Designing a minibinder for an exported phage protein

The target is an exported phage protein from Burkholderia cenocepacia.

Target sequence: MKKLVLLAMLVSGAASAQDAYVMFKGSPATENVSAERYIYVLFKNKPCKLPIANAPYMHKAAIFNTENPDIGCWGKTLDASNAEVLIIGPHGHKSTAALTEFYSATLDKDGTGHLKGRAMSFDEYFSNIKKSQHRSD

Starting binder: MHRRIIRANNSLKRPVLVDDIPFYVIVDEDTGRVRVVHRDISVDLDVKLDDEVVIELDGESIKIRKRRRQ

In silico complex, binder last:
């Protein structure tokens, strides 16, 4: 099939496609977000390579919320919301954020994020909170 | 190997992502010089606004240069 040759080119494009949670400045006006707006990029399938004890449980993060851009790591905390993430960098960056502030995205080879919706919806977030409070009763 | 061509524009500190490596591209509007920054490494380029910068990643090697427009 002639489109299998073009599919090989699409495989190259898919090889540049990366699943991530993205946090960015402003609200999403379209289904695409330019990399120029990124604050954090939390890669879902790339390992954490920082020399820290928790690295095997964490994944790679691109950190733009610093004086200089950096490669760090992220992971979920044990917060009852199941939404809290910790983001750490090798040069002292340490921040927490909620997955309700992130969008699920596929990144193309120029870094543009193709948005798939919030990483966690507000409904799911509040449902998680209610479940933990209800059980404490 | 990953290669990205980036147009210099008027964003004072522009995030750029090449594969999974973050950069800032910084344009000095007064001189037109462009600086590309990654993890405390910076490269100054003698480029004008709207010129193109090439960032190439080859393993652990990072190469940053001005793209010729001819």
């Amino acid at each position: 099939m002639k489109k299998l040759v073009l599919l090989a080119m699409l495989v190259s494009g898919a090889a540049s496609a990366q699943d991530a949670y993205v946090m960015f400045k402003g609200s999403p006006a379209t289904e695409n977000v330019s990399a120029e707006r990124y604050i954090y990029v939390l890669f879902k399938n790339k390992p954490c390579k920082l020399p820290i004890a928790n690295a095997p449980y964490m994944h790679k993060a691109a950190i733009f919320n610093t004086e200089n851009p950096d490669i760090g790591c992220w992971g979920k905390t044990l917060d009852a919301s199941n939404a809290e993430v910790l983001i750490i960098g090798p040069h002292g960056h340490k921040s927490t954020a909620a997955l309700t502030e992130f969008y699920s995205a596929t990144l193309d080879k120029d870094g543009t994020g193709h948005l798939k919706g919030r990483a966690m919806s507000f409904d799911e977030y509040f449902s998680n909170i209610k479940k933990s409070q209800h059980r404490s009763d | 190997m990953h290669r990205r061509i980036i147009r210099a524009n008027n964003s004072l500190k522009r995030p750029v992502l090449v594969d999974d490596i973050p950069f800032y591209v910084i344009v000095d509007e007064d001189t037109g010089r462009v600086r590309v920054v990654h993890r405390d490494i910076s490269v100054d380029l003698d480029v004008k606004l709207d010129d193109e910068v090439v960032i190439e990643l080859d393993g652990e090697s990072i190469k940053i240069r001005k793209r010729r427009r001819q």

All structures and outcomes here are computed predictions, and real binding may differ.

In the first trial, is the binder with L to T at position 17 and P to R at position 22 predicted to outperform the starting design? No, it falls far short. The binder's strand residue L17 rests against target G111, while its P22 nestles among target A62, F64, P69, D70 and I71. Polar replacements probably suit these largely nonpolar contacts poorly, but the variant has no reliable placement, and neither mutation is isolated.

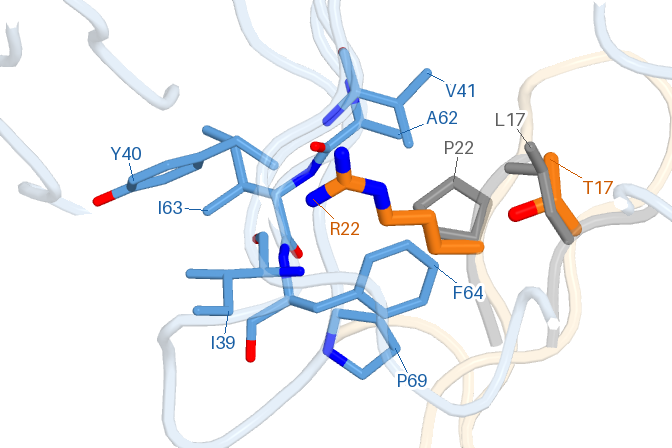
L17T and P22R overlaid on the earlier pose near target A62, F64 and P69, with old side chains gray, new ones orange and target residues blue. The close-ups each come from a single predicted structure, whose polar contacts are dashed; some don't hold up in repeat predictions, and the text doesn't count them.

In the model, do R to D at position 4 and L to Y at position 17 tighten or loosen the complex? They loosen it greatly. Binder R4, on the first strand, lies against target D110 and hydrogen-bonds to its backbone. Aspartate would bring like charges together, though the tyrosine could also explain the loss.

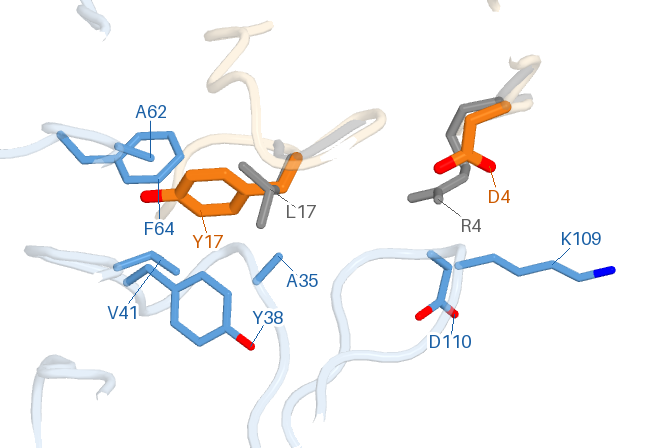
R4D and L17Y overlaid on the earlier pose near target Y38, F64 and D110.

How does I to M at position 21 with P to N at position 22 stack up against the running best in predicted binding? Far behind it. Binder I21 leans on target I71, and methionine keeps its hydrophobic character. Trading the proline ring for a polar amide seems the likelier problem, although the two are not separated.

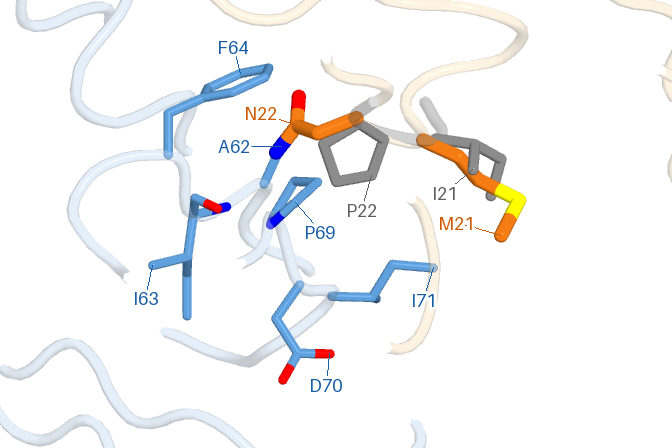
I21M and P22N overlaid on the earlier pose near target F64, P69 and I71.

Is L to Y at position 17, alone, a predicted improvement? No, it is a large step backward. Tyrosine is therefore harmful even with binder R4 intact. The space beside target G111 may suit leucine's shape better than a bulky, hydroxyl-tipped ring.

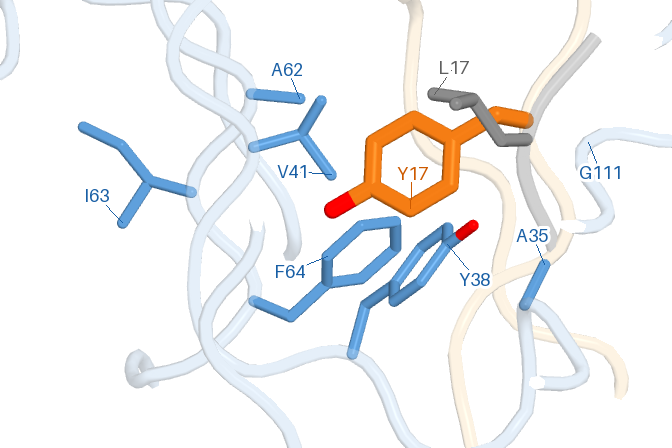
L17Y overlaid on the earlier pose near target Y38, F64 and G111.

Is F to H at position 23 expected to outperform the running best? No, it underperforms, and its placement becomes uncertain. Binder F23 only grazes target F64 and P69, so contacts explain little. It may instead support the binder's own fold.

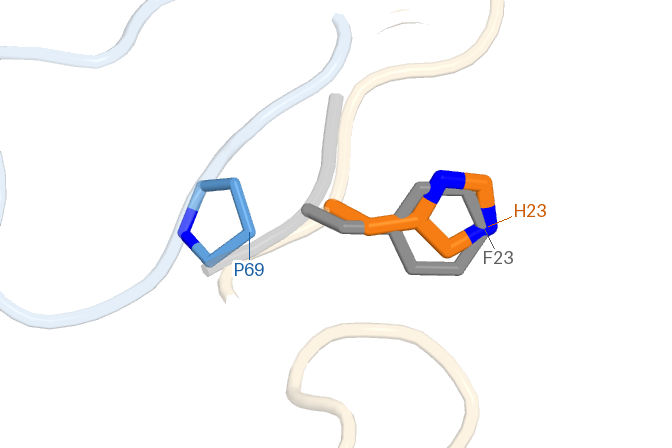
F23H beside target P69.

Do R to N at position 14 and D to Q at position 40 tighten or loosen the modelled complex? They loosen it sharply. Binder R14 forms a salt bridge with E36 on a target helix, whereas the binder's loop residue D40 just brushes target H91. Neutral asparagine cannot make that bridge, a plausible but unproven cause.

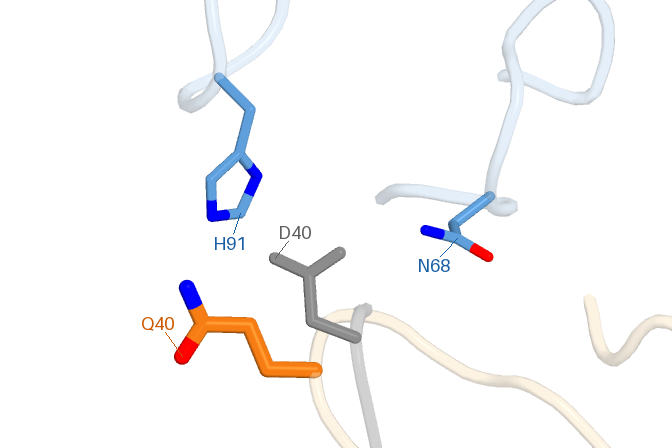
D40Q overlaid on the earlier pose near target N68 and H91.

Where does L to K at position 17 stand in predicted binding? Far behind the running best. Lysine would put a charge where leucine meets target G111. Together with the threonine and tyrosine variants, this suggests a site that prefers a medium-sized nonpolar side chain.

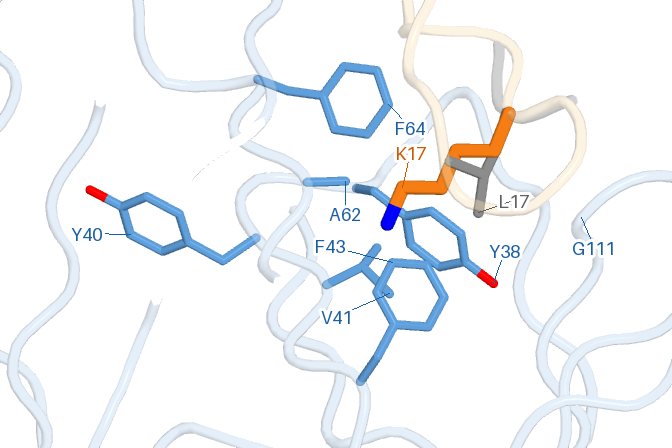
L17K overlaid on the earlier pose near target Y38, F64 and G111.

Does R to L at position 4 with P to T at position 22 improve predicted binding? No, it is much worse. Leucine has no side-chain hydrogen-bond donor for target D110, and threonine lacks the ring that fits against target F64 and P69. Either could be responsible.

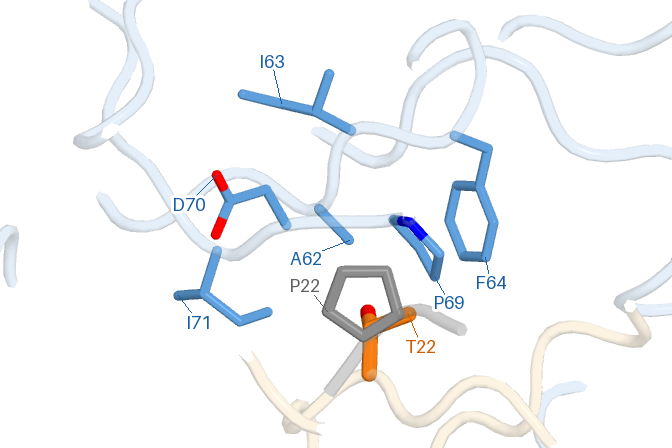
P22T among target A62, F64, P69 and I71.

Does the model put R to Y at position 14 with F to W at position 23 ahead of the running best? No, far below it. Tyrosine removes the charge that pairs with target E36, and tryptophan enlarges a side chain at the interface's edge. With no dependable pose, their effects cannot be told apart.

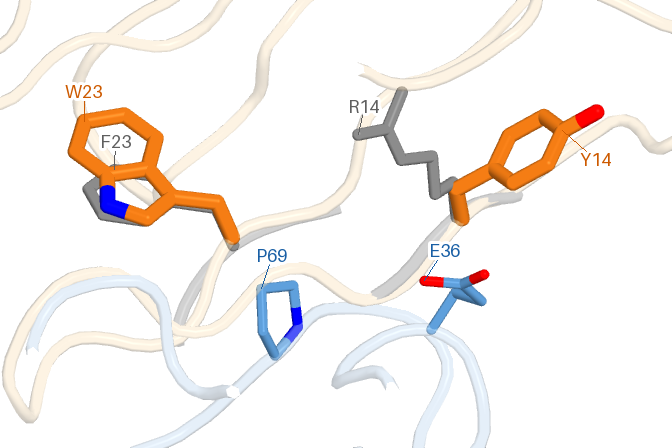
R14Y and F23W with target E36 and P69.

Is the complex predicted to tighten or loosen with R to Y at position 4 and V to Y at position 16? It loosens greatly. The arginine facing target D110 is gone, and a large ring replaces binder V16, a strand residue that hardly reaches target F64. Lost charge and crowding are both possible reasons.

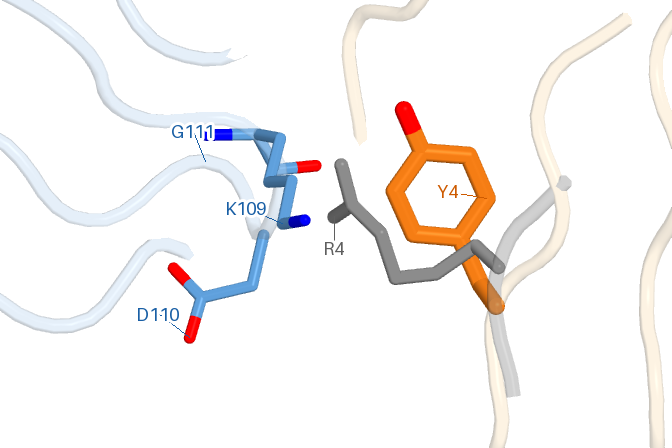
R4Y overlaid on the earlier pose near target K109, D110 and G111.

How does K to R at position 13 compare in predicted binding? Roughly level, so the running best keeps its lysine. Both residues hydrogen-bond to the backbone of target E67 from the binder's second strand. Preserving that bond and the positive charge probably explains the tie.

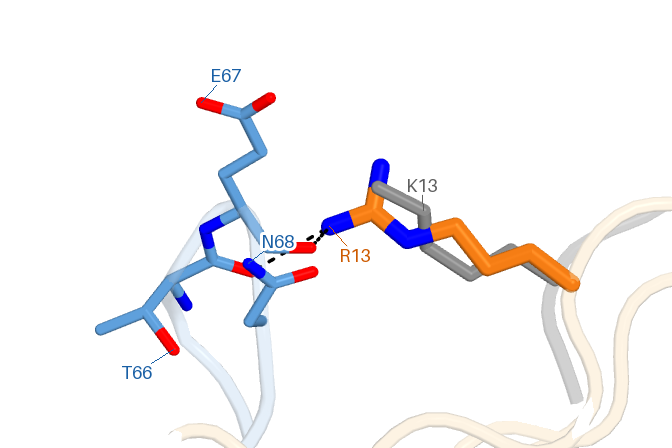
K13R beside target T66, E67 and N68.

Is I to R at position 21 with Y to F at position 24 a predicted improvement? Yes, a large one, and both mutations enter the running best. Binder F24 keeps tyrosine's packing against target F64, N68 and P69 but gives up its hydrogen bonds to the backbone of target F64 and T66. Binder R21 makes only faint contact with target I71. Elsewhere, binder L17 gains contact with target Y38, and binder R39 stops packing against target D70. Shedding the hydroxyl may let the binder settle more snugly, but the contacts do not clearly explain the gain, and neither mutation is tried alone.

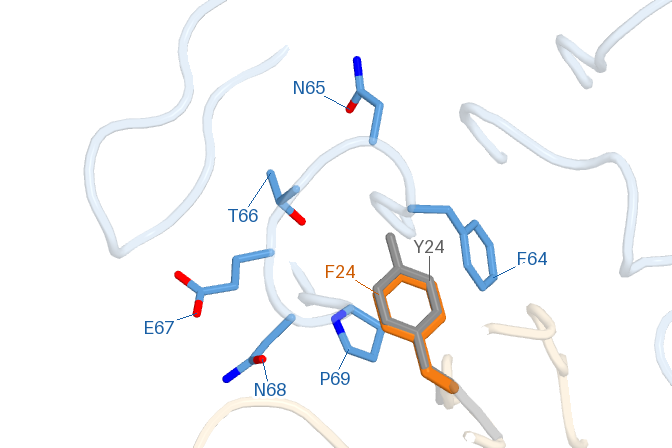
Y24F beside target F64, T66, N68 and P69.

Is D to T at position 20 predicted to outperform this running best? No, it does far worse. From a binder loop, D20 lies against target F43 and forms salt bridges with target K46 and K60. Uncharged threonine cannot pair with those lysines in the same way, which probably removes an anchor.

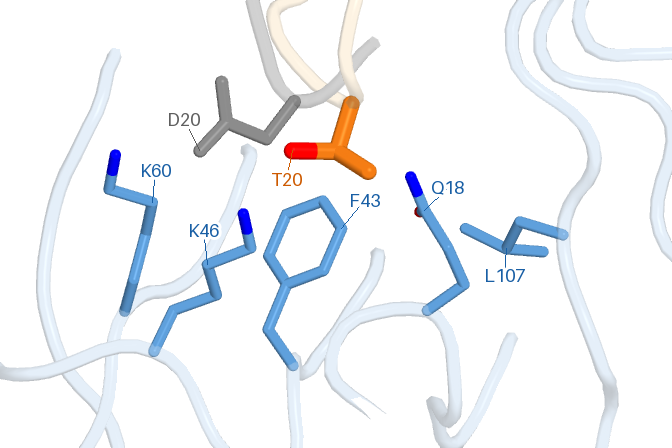
D20T overlaid on the earlier pose near target F43, K46 and K60.

Do V to E at position 18 and R to K at position 39 tighten or loosen the computed complex? They loosen it severely. Binder V18 has no consistent target contact, so a charge there might disturb the binder's own strand packing. The binder's loop residue R39 forms a salt bridge with target D70 and rests on target I71. Lysine retains its charge, which makes the glutamate the likelier suspect.

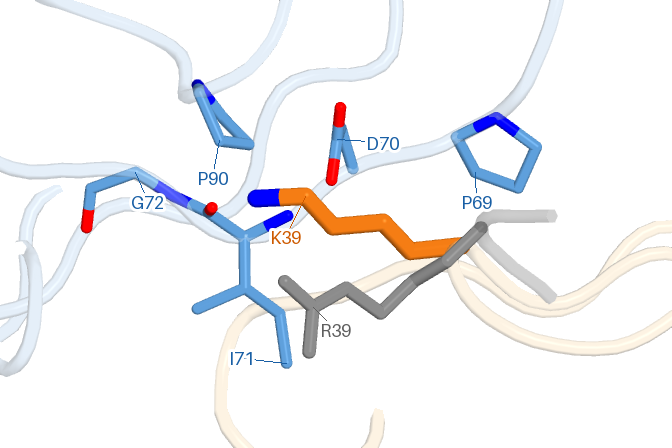
R39K overlaid on the earlier pose near target P69, D70 and I71.

How does R to G at position 39 stack up in predicted binding? Ahead of the running best, and it is carried forward. Glycine loses the contacts with target D70 and I71 but keeps the backbone hydrogen bonds to target N68 and P69. Binder R21 now packs against target I71, and binder D40 hydrogen-bonds to target H91. The backbone seems to matter most here, and removing the side chain may give nearby residues room.

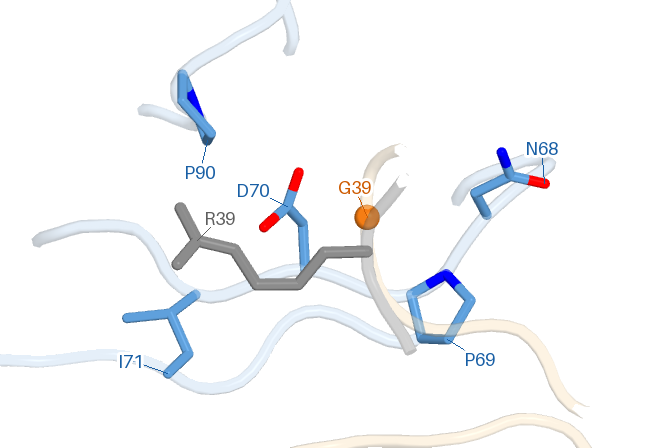
R39G beside target N68, P69, D70 and I71.

Does F to Q at position 23 with F to I at position 24 improve predicted binding? No, it is a major setback. Branched isoleucine may not reproduce the flat ring's fit against target F64, N68 and P69. Glutamine could also contribute, since polar histidine at binder position 23 is harmful by itself.

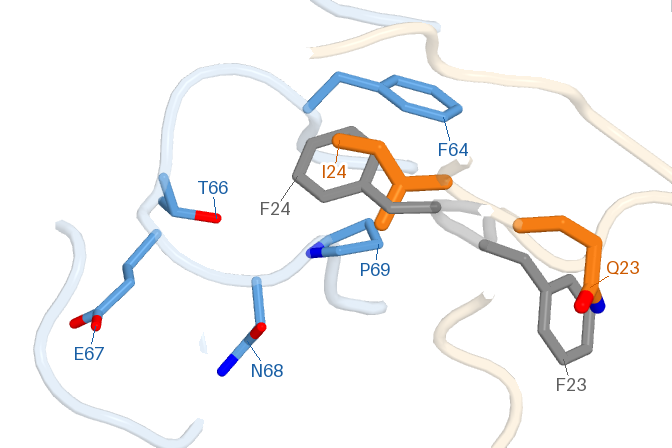
F23Q and F24I near target F64, N68 and P69.

Is D to W at position 19 with H to T at position 38 expected to outperform the running best? Yes, and both are kept. The binder's loop residue W19 retains aspartate's backbone hydrogen bond to target Q18 and adds packing against target S16, Q18 and K46. On the fourth strand, T38 gives up histidine's contact with target I71 and only skims target P69, which binder V37 no longer packs against. Tryptophan's broad surface plausibly drives the gain, though it is not tested separately.

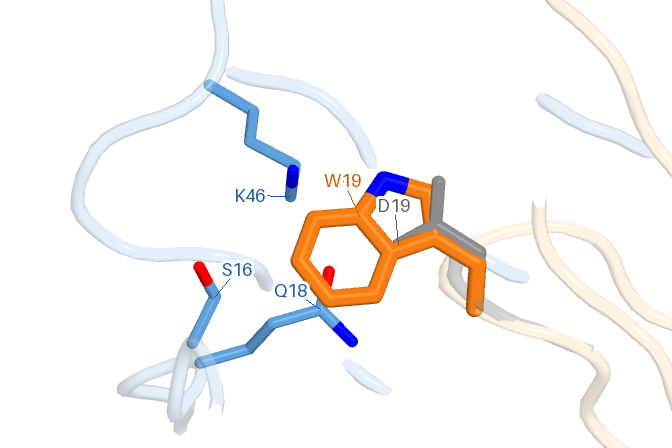
D19W beside target S16, Q18 and K46.

The overall best carries W19, R21, F24, T38 and G39, and is predicted to bind far better than the start, with a confidently modelled interface.

Final binder: MHRRIIRANNSLKRPVLVWDRPFFVIVDEDTGRVRVVTGDISVDLDVKLDDEVVIELDGESIKIRKRRRQ

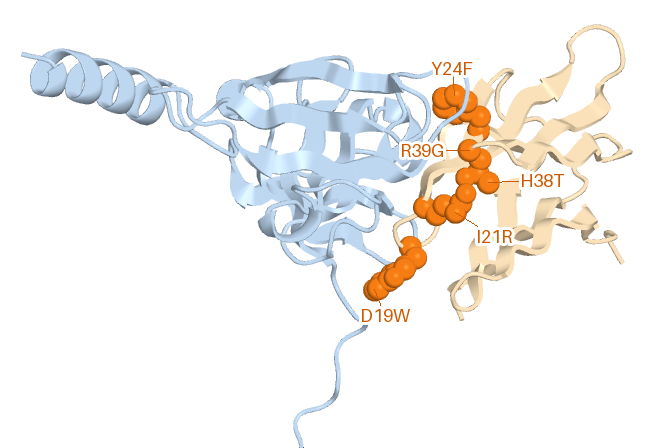
The whole final complex, with the target pale blue, the binder pale orange and side chains that differ from the start as orange spheres.

The predictions favor a nonpolar center around target F64 and P69, formed by binder P15, L17, P22 and F24. Around it, they favor an acidic side chain at binder position 20 for target K46 and K60. Arginines at binder positions 4 and 14 suit target D110 and E36, although these positions, like 22, change only in paired trials. Binder position 39 does well with glycine and its backbone hydrogen bonds, while the best design also places tryptophan at 19 against target Q18 and arginine at 21 against target I71. The predictions discourage bulky or charged replacements for binder L17, polar replacements for P22 or F23, and removing the charge of D20.